# Side-chain swaps in a nanobody against a T9SS type A sorting domain

The surface covered by this nanobody is a patch of β-sheet and an adjoining loop on a T9SS type A sorting domain-containing protein from Chitinophagaceae. All structures and outcomes described here come from computation, and none from experiment.

Target sequence: MLDHVLNYPNPFTTRTTFWFDHNRPGQELQVNISIYTVTGKLVKTLRSTIISPGTRSNEVEWNGRDEYGSKIGRGVYIYRLSVRTSDGQQAHKMEKLYIL

Starting nanobody: QVQLVESGGGSVQAGGSLRLSCAASGYIDSILAMGWFRQAPGKEREGVAALIPLVGNTYYADSVKGRFTVSLDNAKNTVYLQMNSLKPEDTALYYCAANVRGLDNALDPSQYDYWGQGTQVTVSA

A model of the two together, with the target as the first chain:
Amino acid sequence: MLDHVLNYPNPFTTRTTFWFDHNRPGQELQVNISIYTVTGKLVKTLRSTIISPGTRSNEVEWNGRDEYGSKIGRGVYIYRLSVRTSDGQQAHKMEKLYIL
Amino acid sequence: QVQLVESGGGSVQAGGSLRLSCAASGYIDSILAMGWFRQAPGKEREGVAALIPLVGNTYYADSVKGRFTVSLDNAKNTVYLQMNSLKPEDTALYYCAANVRGLDNALDPSQYDYWGQGTQVTVSA
Repeated sequence: MLDHVLNYPNPFTTRTTFWFDHNRPGQELQVNISIYTVTGKLVKTLRSTIISPGTRSNEVEWNGRDEYGSKIGRGVYIYRLSVRTSDGQQAHKMEKLYIL
Repeated sequence: QVQLVESGGGSVQAGGSLRLSCAASGYIDSILAMGWFRQAPGKEREGVAALIPLVGNTYYADSVKGRFTVSLDNAKNTVYLQMNSLKPEDTALYYCAANVRGLDNALDPSQYDYWGQGTQVTVSA
């Protein structure tokens, strides 16, 4: 189960870190974060494989830049944080983030 | 998977009003956008209105601006299309659709992943 999905700082100016709670301590987690404009257009995908020894992870960071390295504009964005476990379970959550 | 069920279609005289409903179920937390589309006989399916649930942004075809309003009831996971000042050219089968992958045009039917069965709207002169 995936819970308490957020990014901190939020709002942010230069960088933010994604946080989530899970129930798979010590298990390999495939984390995928897709970031969209408020019109639904995909601007960045962050992919990471982590091993979280506890029930909370904060290992994925974003610098506010799109796939081409350009700093994207101030405002509200949508992100989907997805986690796939080594036993094939998957969960996701959508949240807002704010860039100053 | 996402299931969508439309209701509220019917027959009305020109100048009248109808409210369409689209109840969403299944993996609804995956929905990035909800759209209303319509198809008249012999015509291509076209975008009418769309909404981004998480942020509340709305989009409308030029032909319906000022007459139609899309809204969301989060508690019921239901999107509405309020249709006022109806015209005979609004006669069509109306569909609700959902996008889960991302899109760059909220009124483009080819960018939607899940579809309802449709509800008929008929507007008499």

Residues are numbered sequentially along each chain, without an antibody numbering scheme. On the target, the strands contribute Tyr36, Ile78, Arg80, His92, Met94, Glu95 and Lys96, and the loop runs from Val38 to Lys41. The binder meets them with Ser30 and Leu32 of CDR1, Leu54, Val55, Asn57 and Tyr59 of CDR2, and Val100 and Leu103 of CDR3.

Each variant carries one swap in the binder and is compared with the baseline, the best design up to that point.

## The sheet face and the CDR3 rim

Leu54→Arg in CDR2 ranks far worse than the starting design. The leucine lies against target Ile78, Met94, Glu95 and Lys96, whereas the arginine variant cannot be placed on the target with confidence, so its contacts are unknown. A long, charged side chain is probably a poor match for a largely nonpolar site that also adjoins a lysine.

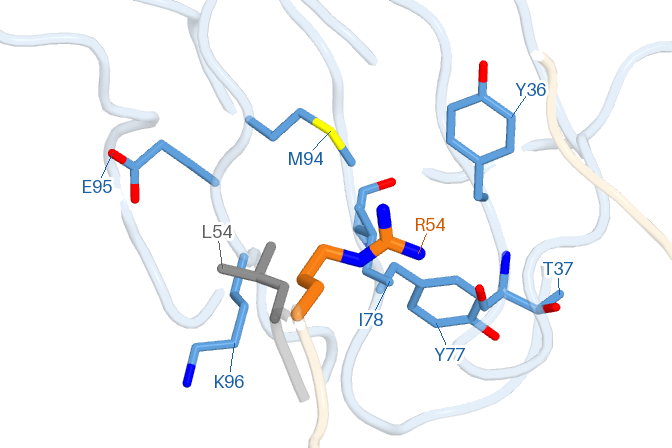
Leu54→Arg, laid onto the earlier design's pose near target Ile78, Met94, Glu95 and Lys96, with the old side chain gray, the new one orange and target residues blue. Each close-up shows one of several predicted models, with close polar atoms joined by dashes; only those that persist from model to model count as bonds in the text.

Arg101→Thr in CDR3 leaves the ranking about where it was. Both side chains only graze target Tyr36, which suggests that the arginine's length and charge add little. The starting design remains the baseline.

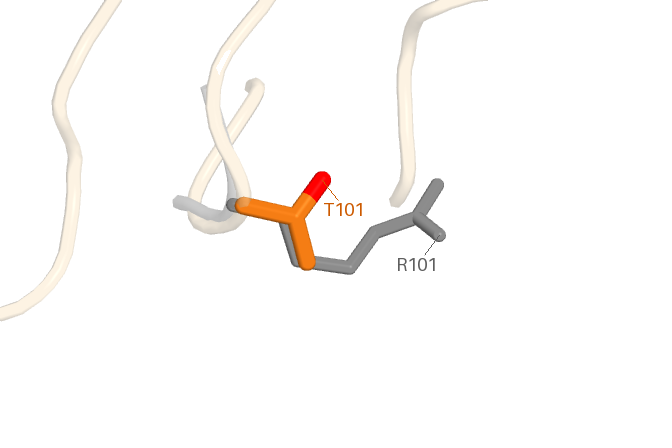
Arg101→Thr, with no target residue close enough to be drawn.

## Around the target's Tyr36 and Val38–Lys41 loop

With Tyr59→Gln in CDR2, the design ranks far better and becomes the new baseline. The tyrosine rests on target Thr39, while the glutamine makes no persistent contact in this variant. The contacts therefore do not explain the large gain, though a flexible polar side chain may be easier to accommodate beside the loop than a rigid ring.

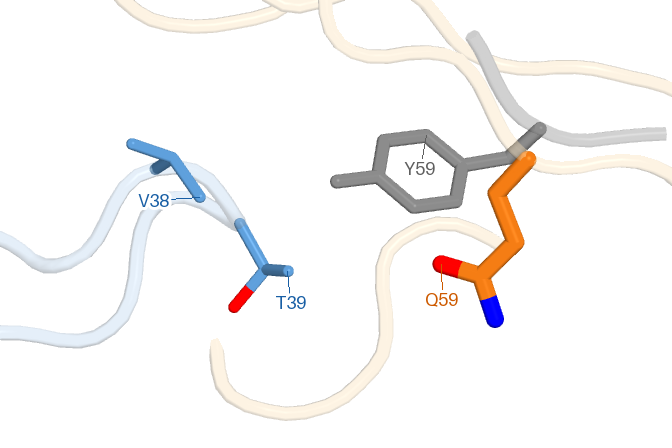
Tyr59→Gln beside target Val38 and Thr39.

Leu32→Phe in CDR1 ranks worse, and leucine stays. Either residue touches target Tyr36, Gly40 and Ile78, at the junction of sheet and loop. The swap preserves hydrophobic character and reaches no new partner, so the cost may lie in fitting a larger, flat ring into the same space.

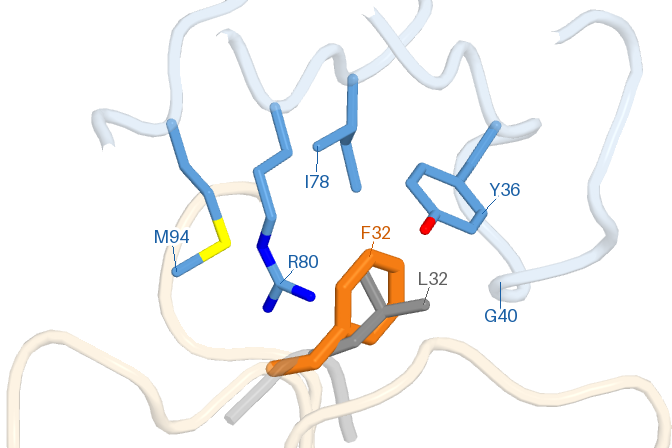
Leu32→Phe among target Tyr36, Gly40, Ile78, Arg80 and Met94.

The Gly102→Asn variant, altered in CDR3, ranks worse than the baseline. Glycine only brushes target Tyr36 and Gly40. Asparagine hydrogen-bonds to Tyr36 and leans on both that residue and Leu42, while binder Asp104 gains a salt bridge to target Lys41. These additions do not account for the decline; one possibility is that CDR3 depends on the backbone freedom of glycine.

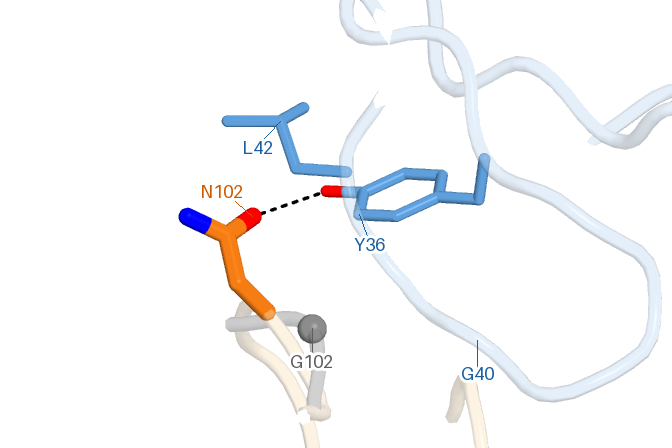
Gly102→Asn near target Tyr36, Gly40 and Leu42.

Ile52→Thr in CDR2 ranks better and is carried forward alongside Gln59. Isoleucine simply sits against target Thr39. Threonine keeps that contact, extends it to Val38 and forms a hydrogen bond with the Val38 backbone. Loops often leave backbone polar groups exposed, and threonine plausibly suits this one because it supplies a hydroxyl while retaining isoleucine's β-branched shape.

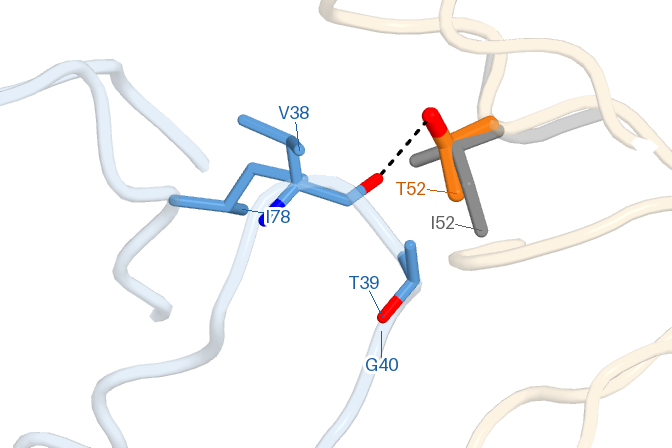
Ile52→Thr with target Val38, Thr39, Gly40 and Ile78.

For Leu32→Val in CDR1, the ranking is worse. The shorter valine still meets target Tyr36 and Gly40 but no longer reaches Ile78. Taken with the phenylalanine result, this points to a site that selects for size and shape, with leucine long enough to span sheet and loop without the bulk of a ring.

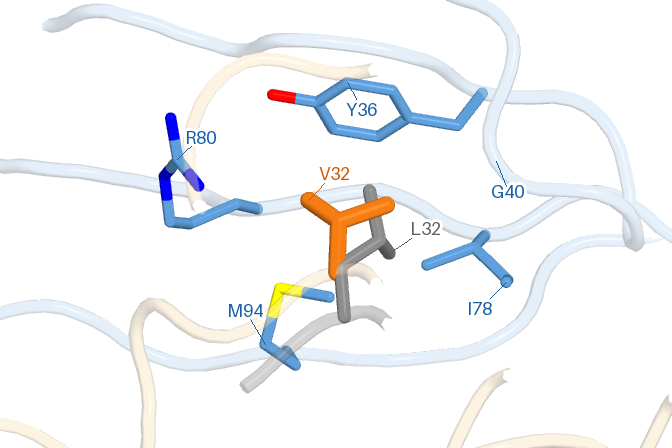
Leu32→Val among target Tyr36, Gly40, Ile78, Arg80 and Met94.

Asp104→Lys, a charge reversal in CDR3, ranks worse and is not kept. The aspartate makes only glancing contact with target Lys41, and the lysine has no lasting partner on the target. Even a loosely held acid can attract a nearby positive charge, so the swap probably turns a mild attraction into repulsion.

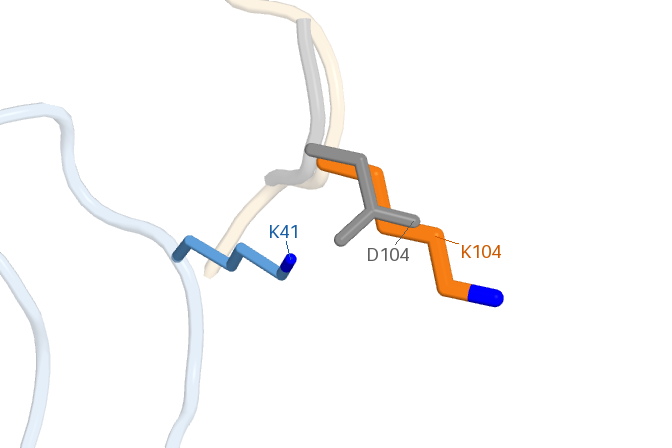
Asp104→Lys near target Lys41.

After Asn57→His in CDR2, the design ranks about level with the baseline, which keeps asparagine. Both residues lie against target Val38. The contact appears undemanding, since an imidazole ring serves about as well as the smaller amide.

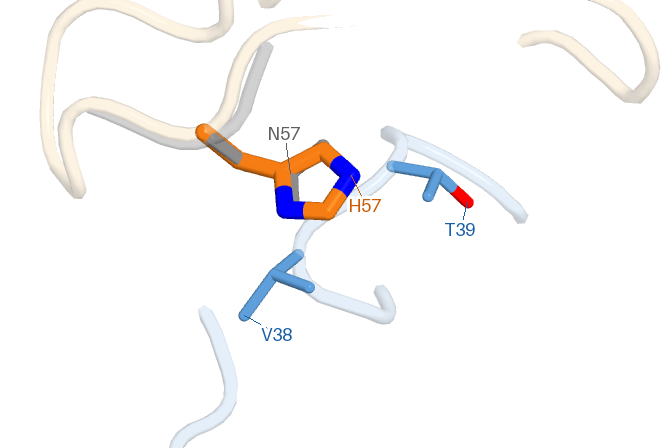
Asn57→His beside target Val38 and Thr39.

Ala33→Val in CDR1 ranks better, joining Thr52 and Gln59 in the baseline. Alanine has no consistent contact with the target, whereas valine just reaches Thr39 and Gly40. Elsewhere, binder Tyr27 gains a hydrogen bond to target His92, and binder Thr52 loses its contact with Thr39. The added methyl groups may fill space beside the loop or subtly reposition the CDRs, but the contacts cannot distinguish these explanations.

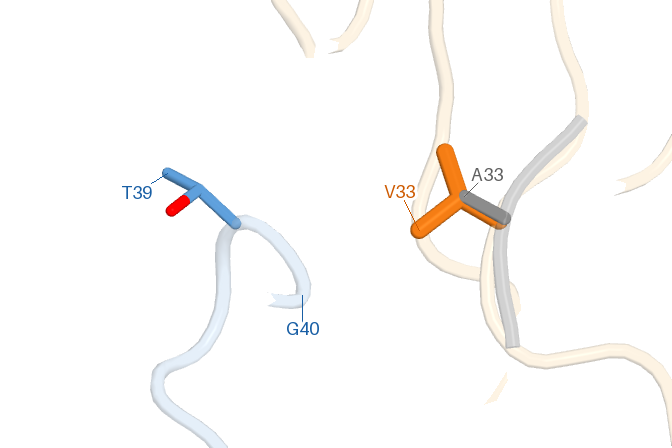
Ala33→Val next to target Thr39 and Gly40.

## The His92–Lys96 strand

The Leu54→Tyr variant ranks worse. The tyrosine in CDR2 keeps leucine's contacts with target Met94, Glu95 and Lys96 and adds a hydrogen bond to the Met94 backbone, but it loses Ile78. As with arginine, a longer side chain with a polar tip does less well than leucine. The likely lesson is that a compact nonpolar fit against Ile78 is worth more here than an extra hydrogen bond.

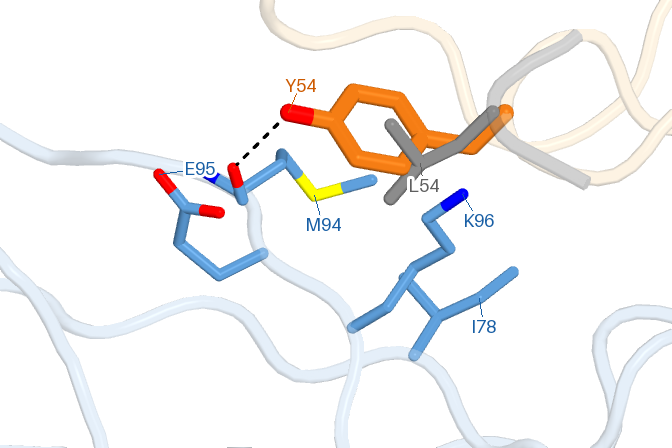
Leu54→Tyr with target Ile78, Met94, Glu95 and Lys96.

Tyr27→Thr in CDR1 makes no appreciable difference to the ranking, and tyrosine is retained. The tyrosine rests against target His92 and hydrogen-bonds to it, while threonine stays out of regular contact. That interaction thus seems dispensable, which also makes it an unlikely explanation for the gain with Val33.

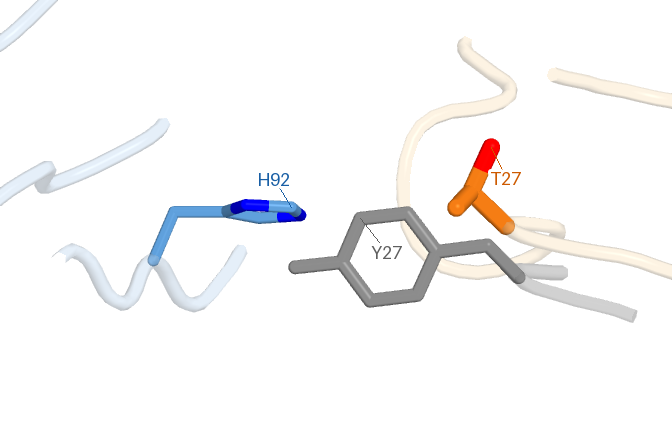
Tyr27→Thr near target His92.

## CDR2 and CDR3 along Tyr36–Gly40

With Leu103→Phe in CDR3, the design ranks worse. Leucine and phenylalanine both lie over target Gly40 and form the same backbone-to-backbone hydrogen bond with it. The unchanged contacts leave the loss unexplained, although the ring may sit less comfortably against the loop or the rest of the binder.

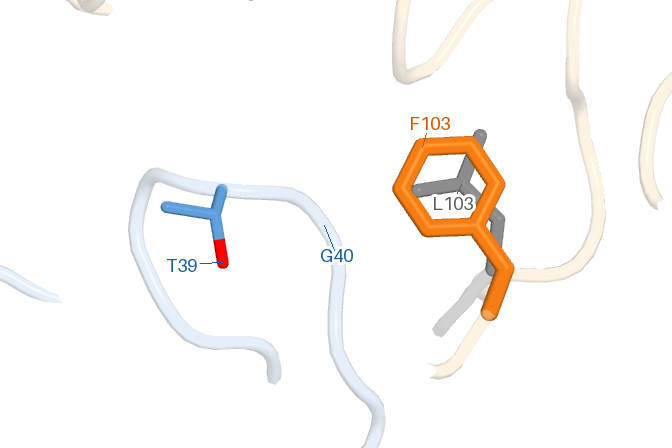
Leu103→Phe beside target Thr39 and Gly40.

Arg101→Glu in CDR3 ranks about the same as the baseline. Glutamate, like arginine, only skims target Tyr36. Reversing the charge has little effect here, in contrast to binder position 104, presumably because this side chain has no close charged partner on the target.

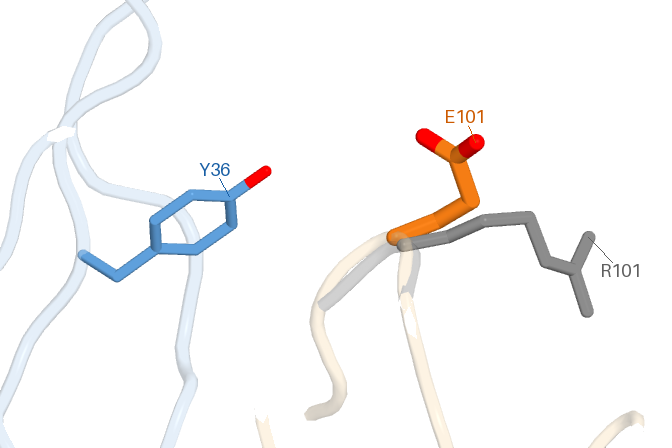
Arg101→Glu near target Tyr36.

For Asn57→Asp in CDR2, the ranking is essentially unchanged. Aspartate preserves asparagine's contact with target Val38, so this position seems to tolerate a negative charge. Binder Tyr27 loses both its hydrogen bond and its packing with target His92, again suggesting that this pairing contributes little.

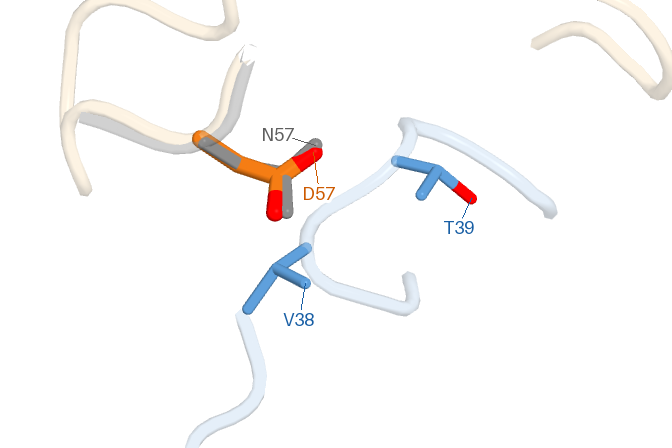
Asn57→Asp beside target Val38 and Thr39.

Arg101→Phe in CDR3 ranks neither better nor worse to any clear degree, so arginine stays. The ring makes the same marginal contact with target Tyr36, with no sign of close aromatic stacking. Basic, acidic, small polar and aromatic residues all fare alike here, as expected of a side chain largely outside the interface.

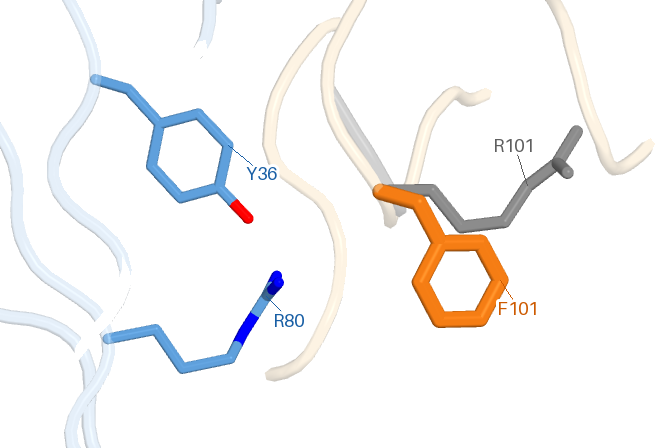
Arg101→Phe near target Tyr36 and Arg80.

## The assembled interface

The best design overall carries Ala33→Val/Ile52→Thr/Tyr59→Gln and ranks far better than the start.

Final nanobody: QVQLVESGGGSVQAGGSLRLSCAASGYIDSILVMGWFRQAPGKEREGVAALTPLVGNTQYADSVKGRFTVSLDNAKNTVYLQMNSLKPEDTALYYCAANVRGLDNALDPSQYDYWGQGTQVTVSA

Its interface is predicted with confidence, and all three swaps lie beside the target loop. In this model Gln59 does rest against target Thr39, a contact that was not persistent when the glutamine was introduced.

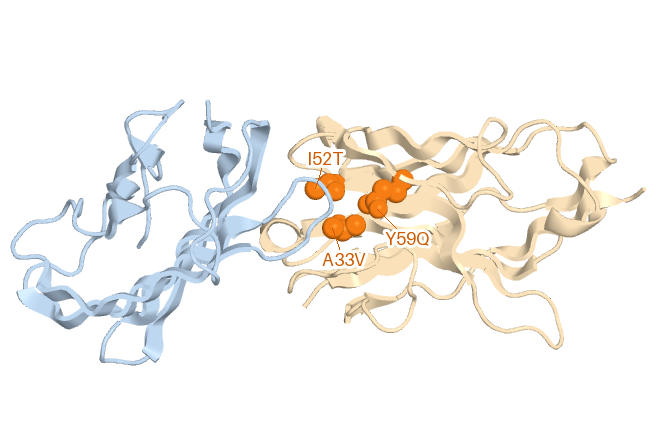
The whole final complex, with the target pale blue, the binder pale orange and the side chains that differ from the start shown as orange spheres.

## What the target asks of a binder

On the sheet, the predictions favor medium-sized aliphatic side chains gathered around target Ile78. Binder Leu32 links it to Tyr36 and Gly40, and Leu54 links it to Met94, Glu95 and Lys96. Binder Val55 also covers Ile78, and the backbones of Ser30 and Val100 hydrogen-bond to target Arg80, though none of these three was varied.

Along the target loop, the models prefer modest side chains: threonine at binder position 52 to bond with the Val38 backbone, valine at 33, and glutamine in place of tyrosine at 59. In CDR3 they favor glycine at 102, leucine at 103 over target Gly40, and aspartate rather than lysine at 104 near target Lys41. Binder positions 27, 57 and 101 tolerate every replacement tried.

The predictions argue against aromatic rings at binder positions 32, 54, 59 and 103, against shortening Leu32, and most strongly against arginine at 54. They also caution that an added hydrogen bond, as with Tyr54 or Asn102, need not improve a design.